# Fitting a minibinder to a DUF2498 protein

How can a small helical protein cover a surface where oily and polar groups sit side by side? Burying nonpolar side chains is generally favorable, but a polar group stripped of water needs a new partner. The site on this DUF2498 domain-containing protein from Alteromonadales posed both demands to a 94-residue minibinder. All structures and binding outcomes here were computed by a prediction model, not measured.

Target sequence: MTNEKQTITSADLIVVANAQLPEHEDFIEGVKVESVAEQHGVITFKGESFLDGNGLPTAKSMIAFNLYKWLCHHLSSKYTLVD

Starting binder: SLAAIANLSLDDLEDIVIYQGENNPNFVKAVLAQVMKYNADVLSKEGREELIKRIEKKMGPKMAEMLKSLFKDAEKQVEEEEKKAEEEKKKAKQ

In silico complex, binder last:
């Protein structure tokens, strides 16, 4: 049996990721994936980082980071990007 | 406060670089700058060299060079913030 990942476009994966984020118990309003990239067979997720007006991280920044890390672990085993 | 962010371990910083370094370098730079300001021991010369070594081993030399660049950018950001704070202090004394 092969360990085949499902191919997906970046645009579609962003939709999938944003649909799954609210299901995480640590989800906070405003967390949103805006782009994805794949490197070394790992898909990374970028989105709202909650940096303040001086470009500094906030407590919400670390919550968002942990959610994007969770998406990486959850989705990189299932998908690979075609675009 | 930002103290919880500044108290990140070297293992936490490694994860941040791995998962956000290429896709979100401005976030990583912001975190590194805060750690440099509020917990410089974690990002001492030795801490930075160890983090670079870990990233090179796990992610390759391109990612390690990116991390070196982010350290330089974070240092510049800290220096500029300290210069601005010193200028604000001078204005407040006048």
């Amino acid at each position: 049996m092969t360990n085949e990942k499902q191919t997906i476009t970046s645009a579609d994966l962003i939709v999938v990721a944003n649909a799954q984020l609210p299901e995480h118990e640590d989800f906070i309003e405003g967390v949103k994936v805006e782009s994805v990239a794949e490197q070394h067979g790992v898909i990374t997720f970028k989105g709202e980082s909650f940096l303040d007006g001086n470009g500094l991280p906030t407590a919400k920044s670390m919550i968002a980071f942990n959610l994007y890390k969770w998406l990486c672990h959850h989705l990189s085993s299932k998908y690979t990007l075609v675009d | 406060s930002l103290a919880a962010i500044a108290n990140l371990s070297l293992d936490d910083l490694e994860d941040i670089v791995i998962y956000q370094g290429e896709n979100n370098p401005n976030f990583v730079k912001a975190v590194l700058a805060q750690v440099m300001k509020y917990n410089a021991d974690v990002l001492s010369k030795e801490g930075r060299e160890e983090l670079i070594k870990r990233i090179e081993k796990k992610m390759g030399p391109k990612m390690a060079e990116m991390l070196k660049s982010l350290f330089k950018d974070a240092e510049k950001q800290v220096e500029e913030e300290e210069k601005k704070a010193e200028e604000e202090k001078k204005k407040a004394k006048q």

The target presented a helix bearing M62, F65, K69 and H73, a loop containing L51 and P57, and strands including S35 to A37 and T44 to G47. The starting binder met them with its first three helices and adjoining loops. Each mutant was made from, and compared with, the best design so far, called the baseline.

## E22->P and Q34->L

The binder's loop residue E22 grazed target Q39, while Q34, in helix 3, rested on target P57. Together, the mutations were predicted to favor complex formation, and the mutant became the baseline.

P22 and L34 kept the same partners, and binder F27 gained contact with target L51. Leucine plausibly suited the nonpolar ring of P57, and proline may have stiffened the binder's loop, but their effects were not separated.

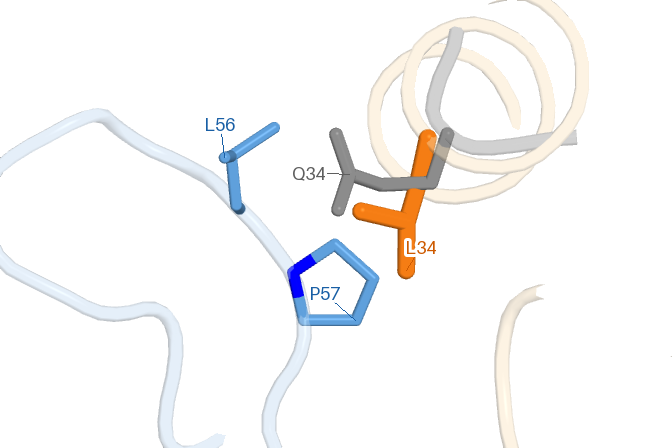
Q34->L beside target L56 and P57, with the old side chain gray, the new one orange and target residues blue. Dashes in these pictures mark polar contacts in a single prediction; a bond that most other predictions lack is treated as absent in the text.

## I5->L, I16->W and A40->P

Binder I5, in helix 1, lay against target P57, T58 and M62, and I16, in helix 2, against target F65; loop residue A40 had no lasting contact. Adding these mutations was expected to tighten binding, and all three were carried forward.

Their own contacts were unchanged, but binder Y19 now reached target F65, and binder F27 reached target S49. Reshaped nonpolar side chains may have seated the helices better, though no single mutation could be credited.

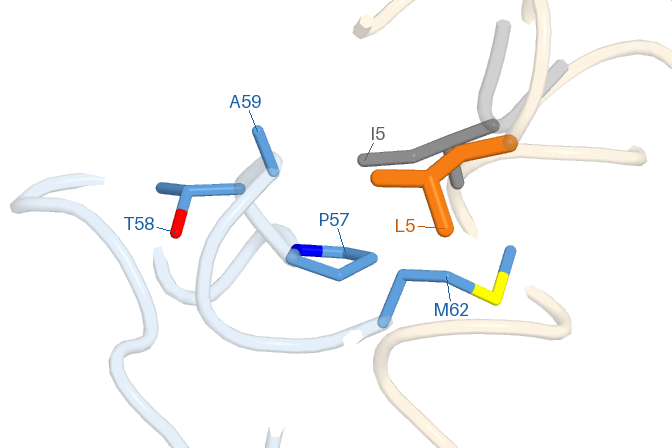
I5->L near target P57, T58, A59 and M62.

## M63->W

M63, in the binder's fifth helix, only brushed target Q39. Relative to the baseline, M63->W made the predicted interaction weaker, and it was dropped.

Tryptophan settled against Q39, but binder Q77 lost its hydrogen bond to the backbone of target N54. The bulky ring may have nudged helix 5, gaining one contact at the expense of a more useful one.

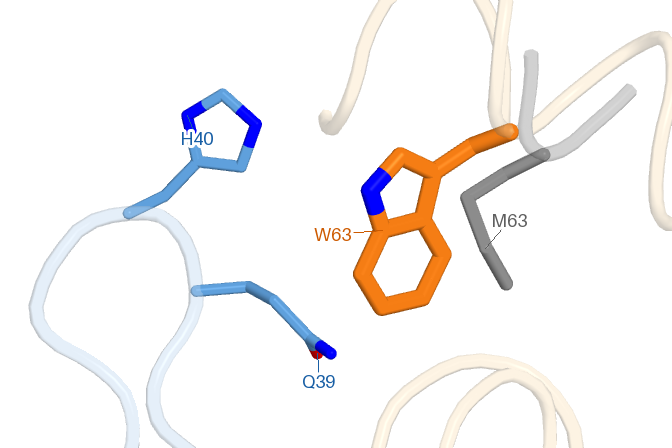
M63->W near target Q39 and H40.

## Y19->R, Q20->Y and P25->T

In binder helix 2, Y19 lay across target F65, K69, C72 and H73, hydrogen-bonding to H73. Its neighbor Q20 touched F65 and hydrogen-bonded to the backbone of target F45. Binder P25, in helix 3, had no consistent partner. According to the model, the mutations greatly decreased binding, so the baseline stood.

The mutant could not be placed reliably. Arginine may have been repelled by K69, or tyrosine may have fitted poorly where glutamine met the backbone.

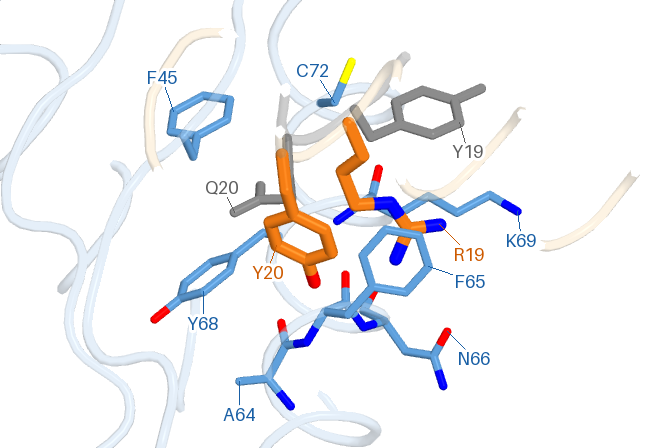
Y19->R and Q20->Y overlaid on the baseline pose, near target F45, F65, Y68, K69 and C72.

## Y19->E and V31->L

Binder Y19 covered the target helix from F65 to H73, and V31, in binder helix 3, touched target P57. The pair was predicted to strongly disfavor complex formation and was discarded.

No dependable arrangement emerged. Glutamate could in principle pair with target K69, but it lacks tyrosine's broad ring, a plausible cost. V31->L may also have contributed.

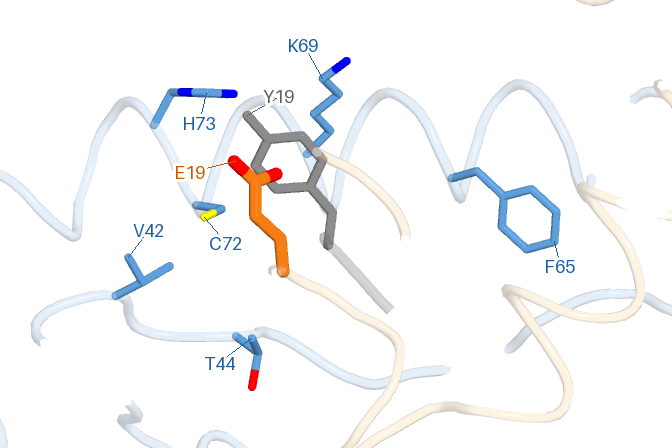
Y19->E near target F65, K69, C72 and H73.

## N23->F and F27->T

The binder's loop residue N23 sat against target A37 and K46 and hydrogen-bonded to T44. Binder F27, in helix 3, nestled among target S49, L51, S61 and F65. Adding both mutations was expected to make binding much weaker, and neither was kept.

The complex was too uncertain to read contacts from. Putting a ring in a polar position while removing one from a well-packed position could have hurt at either place.

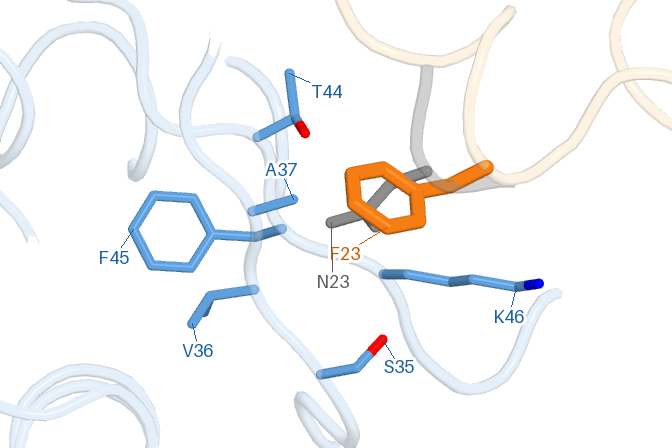
N23->F near target S35, A37, T44 and K46.

## A30->M

A30, in binder helix 3, pressed against target L51 and P57. Relative to the baseline, methionine made the modelled interaction far weaker and was rejected.

The binder no longer had a well-defined placement. Since both side chains are nonpolar, size was the likely problem: the target loop seemed to leave room for little more than a methyl group.

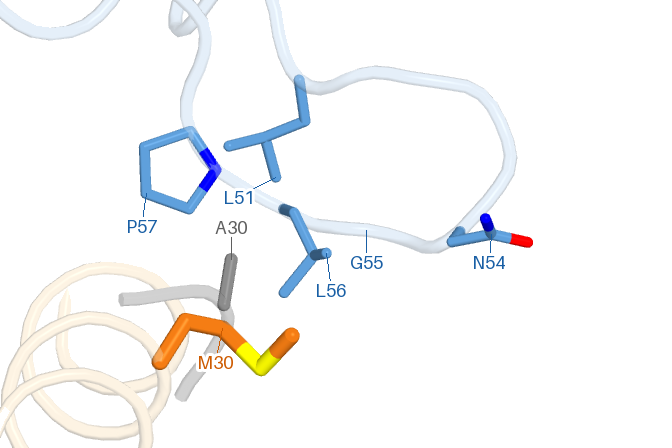
A30->M near target L51 and N54 to P57.

## Y19->R, Q20->Y and N23->G

Binder Y19, Q20 and N23 hydrogen-bonded to target H73, the F45 backbone and T44, respectively. According to the model, replacing them sharply decreased binding, and the baseline was retained.

No trustworthy complex resulted. Glycine may have loosened the loop, but Y19->R and Q20->Y had already fared badly in a mutant without it, casting suspicion on that pair.

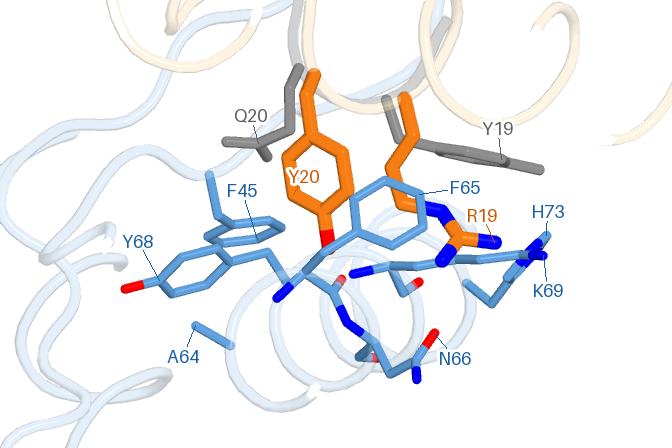
Y19->R and Q20->Y superimposed on the baseline pose, near target F45, F65, K69 and H73.

## Q77->F

From binder helix 5, Q77 hydrogen-bonded to the backbone of target N54 and G55. Q77->F was predicted to disfavor complex formation and was set aside.

Phenylalanine leaned on target L56 instead. That nonpolar contact apparently did not repay the lost hydrogen bonds, echoing the trade seen with M63->W.

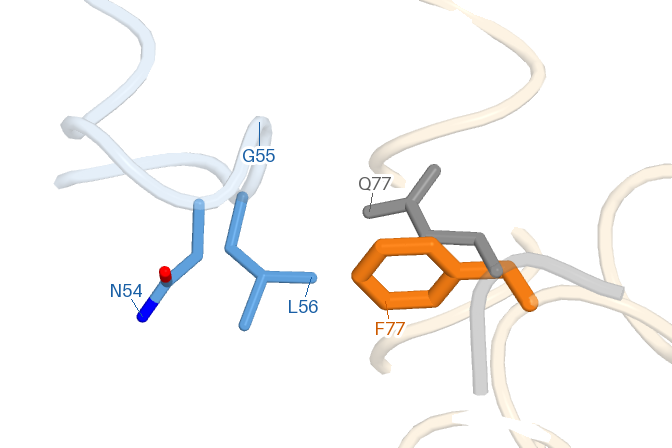
Q77->F beside target N54, G55 and L56.

## D15->L

D15, in binder helix 2, formed a salt bridge with target K69. Introducing leucine was expected to weaken binding, so aspartate stayed.

L15 only skimmed target F65 and K69. Binder E81 gained contact with target L56, while binder P22 lost its packing against target Q39. The mutation probably surrendered a charge pair for too little buried surface.

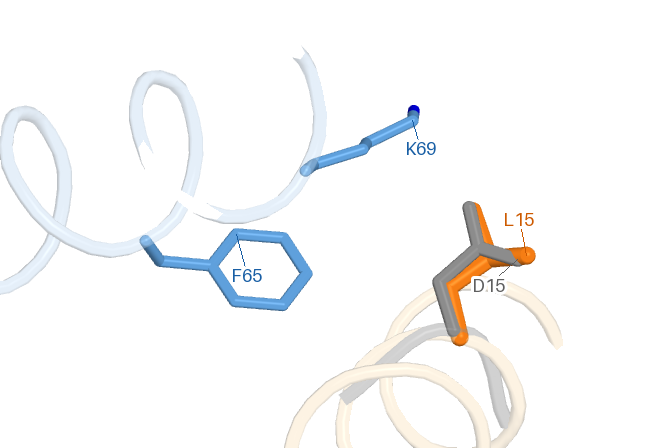
D15->L beside target F65 and K69.

## N23->E

Binder N23, lying against target A37 and K46 and bonded to T44, was now changed alone. Relative to the baseline, glutamate made the computed interaction far weaker and was not adopted.

Its contacts could not be assigned with confidence. Despite the nearby positive charge of K46, the added length or negative charge seemed unsuited to these strands.

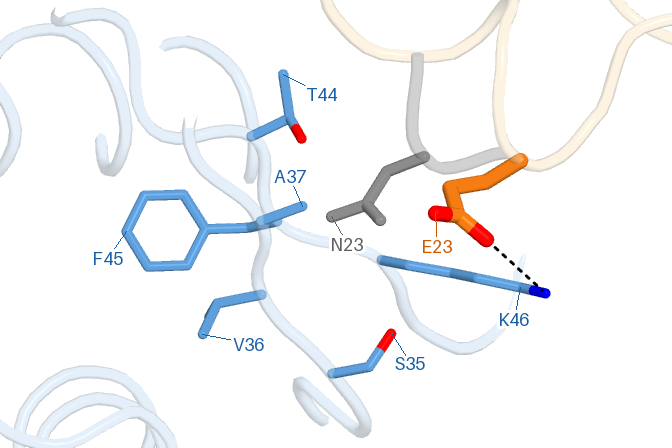
N23->E near target S35, A37, T44 and K46.

## N23->D

This mutation kept the size of binder N23 but replaced its amide, next to target T44 and K46, with a carboxylate. According to the model, binding decreased greatly, leaving the baseline unchanged.

Again there was no reliable placement. Length alone therefore seemed not to explain both acidic mutants; the position probably needed a neutral group able to donate a hydrogen bond.

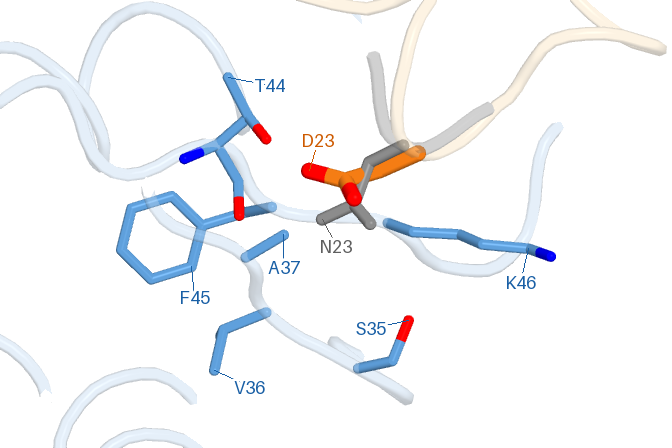
N23->D overlaid on the baseline pose, near target S35, A37, T44 and K46.

## N23->Y, N24->Q and N26->L

Binder loop residues N23 and N24 both touched target K46 and hydrogen-bonded to target T44 and S49, respectively. Binder N26, in helix 3, grazed target L51. The combination was predicted to strongly disfavor complex formation and was dropped.

The model found no convincing arrangement. As with N23->F, a ring may have crowded the target strands, although the accompanying mutations clouded that inference.

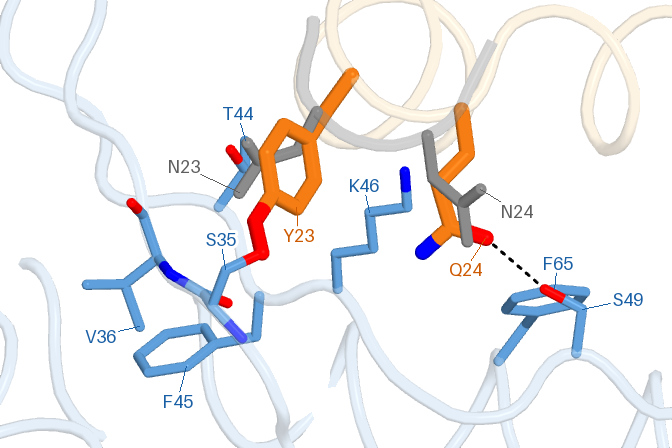
N23->Y and N24->Q near target S35, T44, K46 and S49.

## I18->Q

I18, in binder helix 2, made only glancing contact with target T44. Adding I18->Q was expected to make binding tighter, and this mutant became the baseline.

Q18 remained just as peripheral. Elsewhere, binder L5 exchanged target P57 for A59, binder W16 reached target M62, and binder N23 hydrogen-bonded to the backbone of target S35. Glutamine's own contacts did not explain the gain; a polar residue at the rim may have let the binder settle differently.

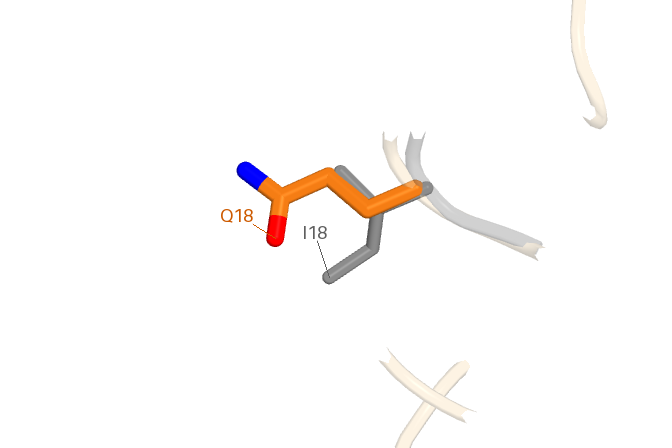
I18->Q, with no target residue near enough to be drawn.

## L5->H, P22->L and E81->Q

Binder L5 rested on target T58, A59 and M62, binder P22 on target T44, and E81, in binder helix 5, on target N54. Relative to the new baseline, the mutations made the predicted interaction much weaker and were discarded.

H5 kept A59 and M62 but lost T58, L22 shifted to target Q39, and Q81 merely brushed target L56. A more polar side chain against M62 or a more flexible binder loop might have been responsible.

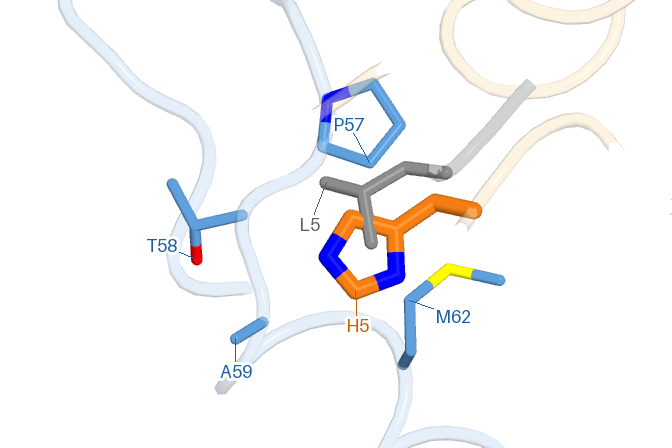
L5->H near target P57, T58, A59 and M62.

## N23->S, F27->I and V31->F

Binder N23 bonded to the target's S35 backbone, while binder F27 sat among target S49, L51, S61, F65 and Y68. Binder V31 scarcely reached target P57 and M62. According to the model, the mutations decreased binding severely, and none was retained.

The binding geometry was unresolved. Serine may have been too short, isoleucine a poor substitute for a flat ring, or phenylalanine too large at position 31.

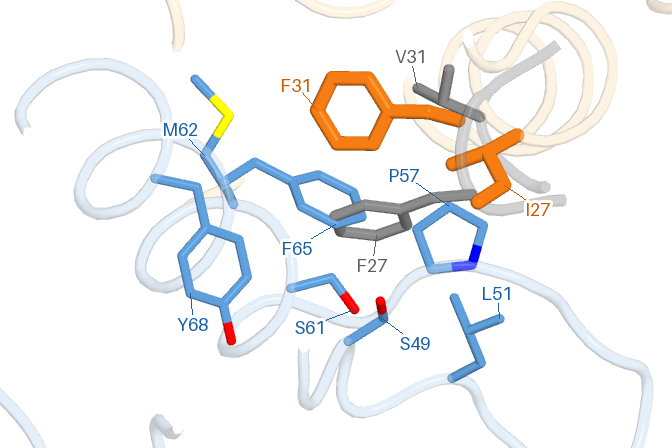
F27->I and V31->F near target L51, P57, M62, F65 and Y68.

## Q20->V and N24->D

Binder Q20 hydrogen-bonded to the target's F45 backbone and lay against its F65 and Y68; binder N24 touched target K46. The pair was predicted to strongly disfavor complex formation, so the baseline held.

V20 retained only F65, and D24 touched K46 without forming a salt bridge. Binder F27 lost F65 and Y68, and binder E81 lost target N54. Valine's side chain cannot hydrogen-bond, which may have unseated neighboring contacts, though N24->D could have shared the blame.

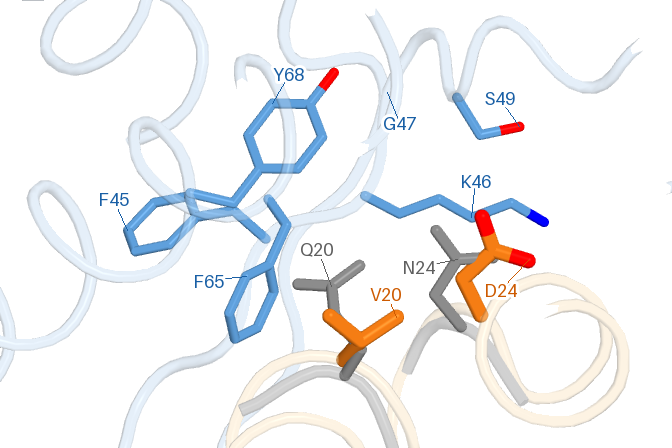
Q20->V and N24->D near target F45, K46, S49, F65 and Y68.

## Q20->Y

Binder Q20, which linked the target's F45 backbone with its F65 and Y68 rings, was here changed alone. Introducing tyrosine was expected to make binding far weaker, and glutamine stayed.

No credible placement was found. Together with the valine mutant, this suggested that the site needed glutamine's reach and slim amide. Q20->Y might also have sufficed to undermine the earlier mutants containing it, leaving the effect of Y19->R unknown.

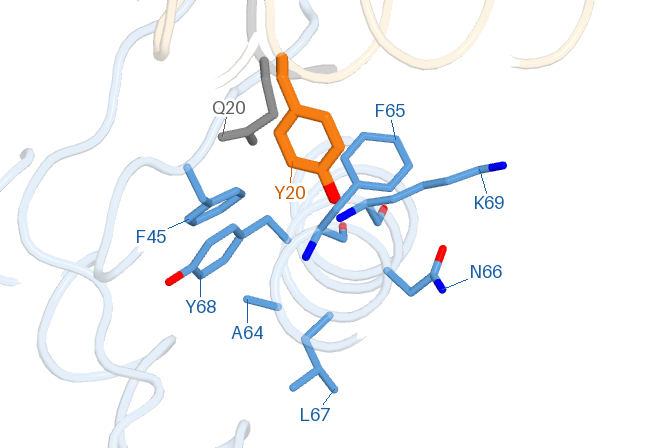
Q20->Y superimposed on the baseline pose, near target F45, F65, Y68 and K69.

## The resulting design

The best design carried I5->L, I16->W, I18->Q, E22->P, Q34->L and A40->P. Its predicted binding was far better than the starting binder's, and its interface was modelled with confidence.

Final binder: SLAALANLSLDDLEDWVQYQGPNNPNFVKAVLALVMKYNPDVLSKEGREELIKRIEKKMGPKMAEMLKSLFKDAEKQVEEEEKKAEEEKKKAKQ

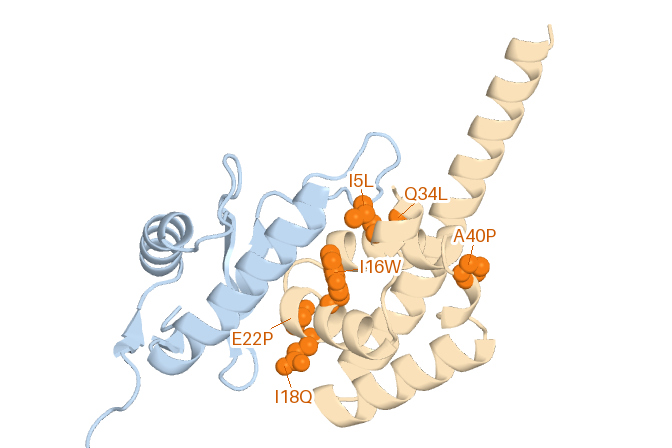
The final complex, with the target pale blue, the binder pale orange and side chains that differ from the start as orange spheres.

## What this target wants from a binder

The predictions favored neutral amides facing the target's backbone: binder Q20 at target F45, N23 at target S35, and Q77 at target N54 and G55. Single mutations supported each, with the largest losses at positions 20 and 23. An acidic side chain at binder position 15, paired with target K69, was also preferred to leucine.

Around these, the favored design placed aromatic binder residues W16, Y19 and F27 against target F65, with L5 against target M62 and L34 against target P57. These positions were only mutated in combinations, so their individual requirements remained less certain. Binder position 30 favored small alanine against target L51 and P57, and peripheral position 18 favored glutamine over isoleucine.

The predictions argued against acids at binder position 23, added bulk at positions 30 and 63, and trading the polar contacts at positions 15, 20 or 77 for nonpolar or aromatic surface.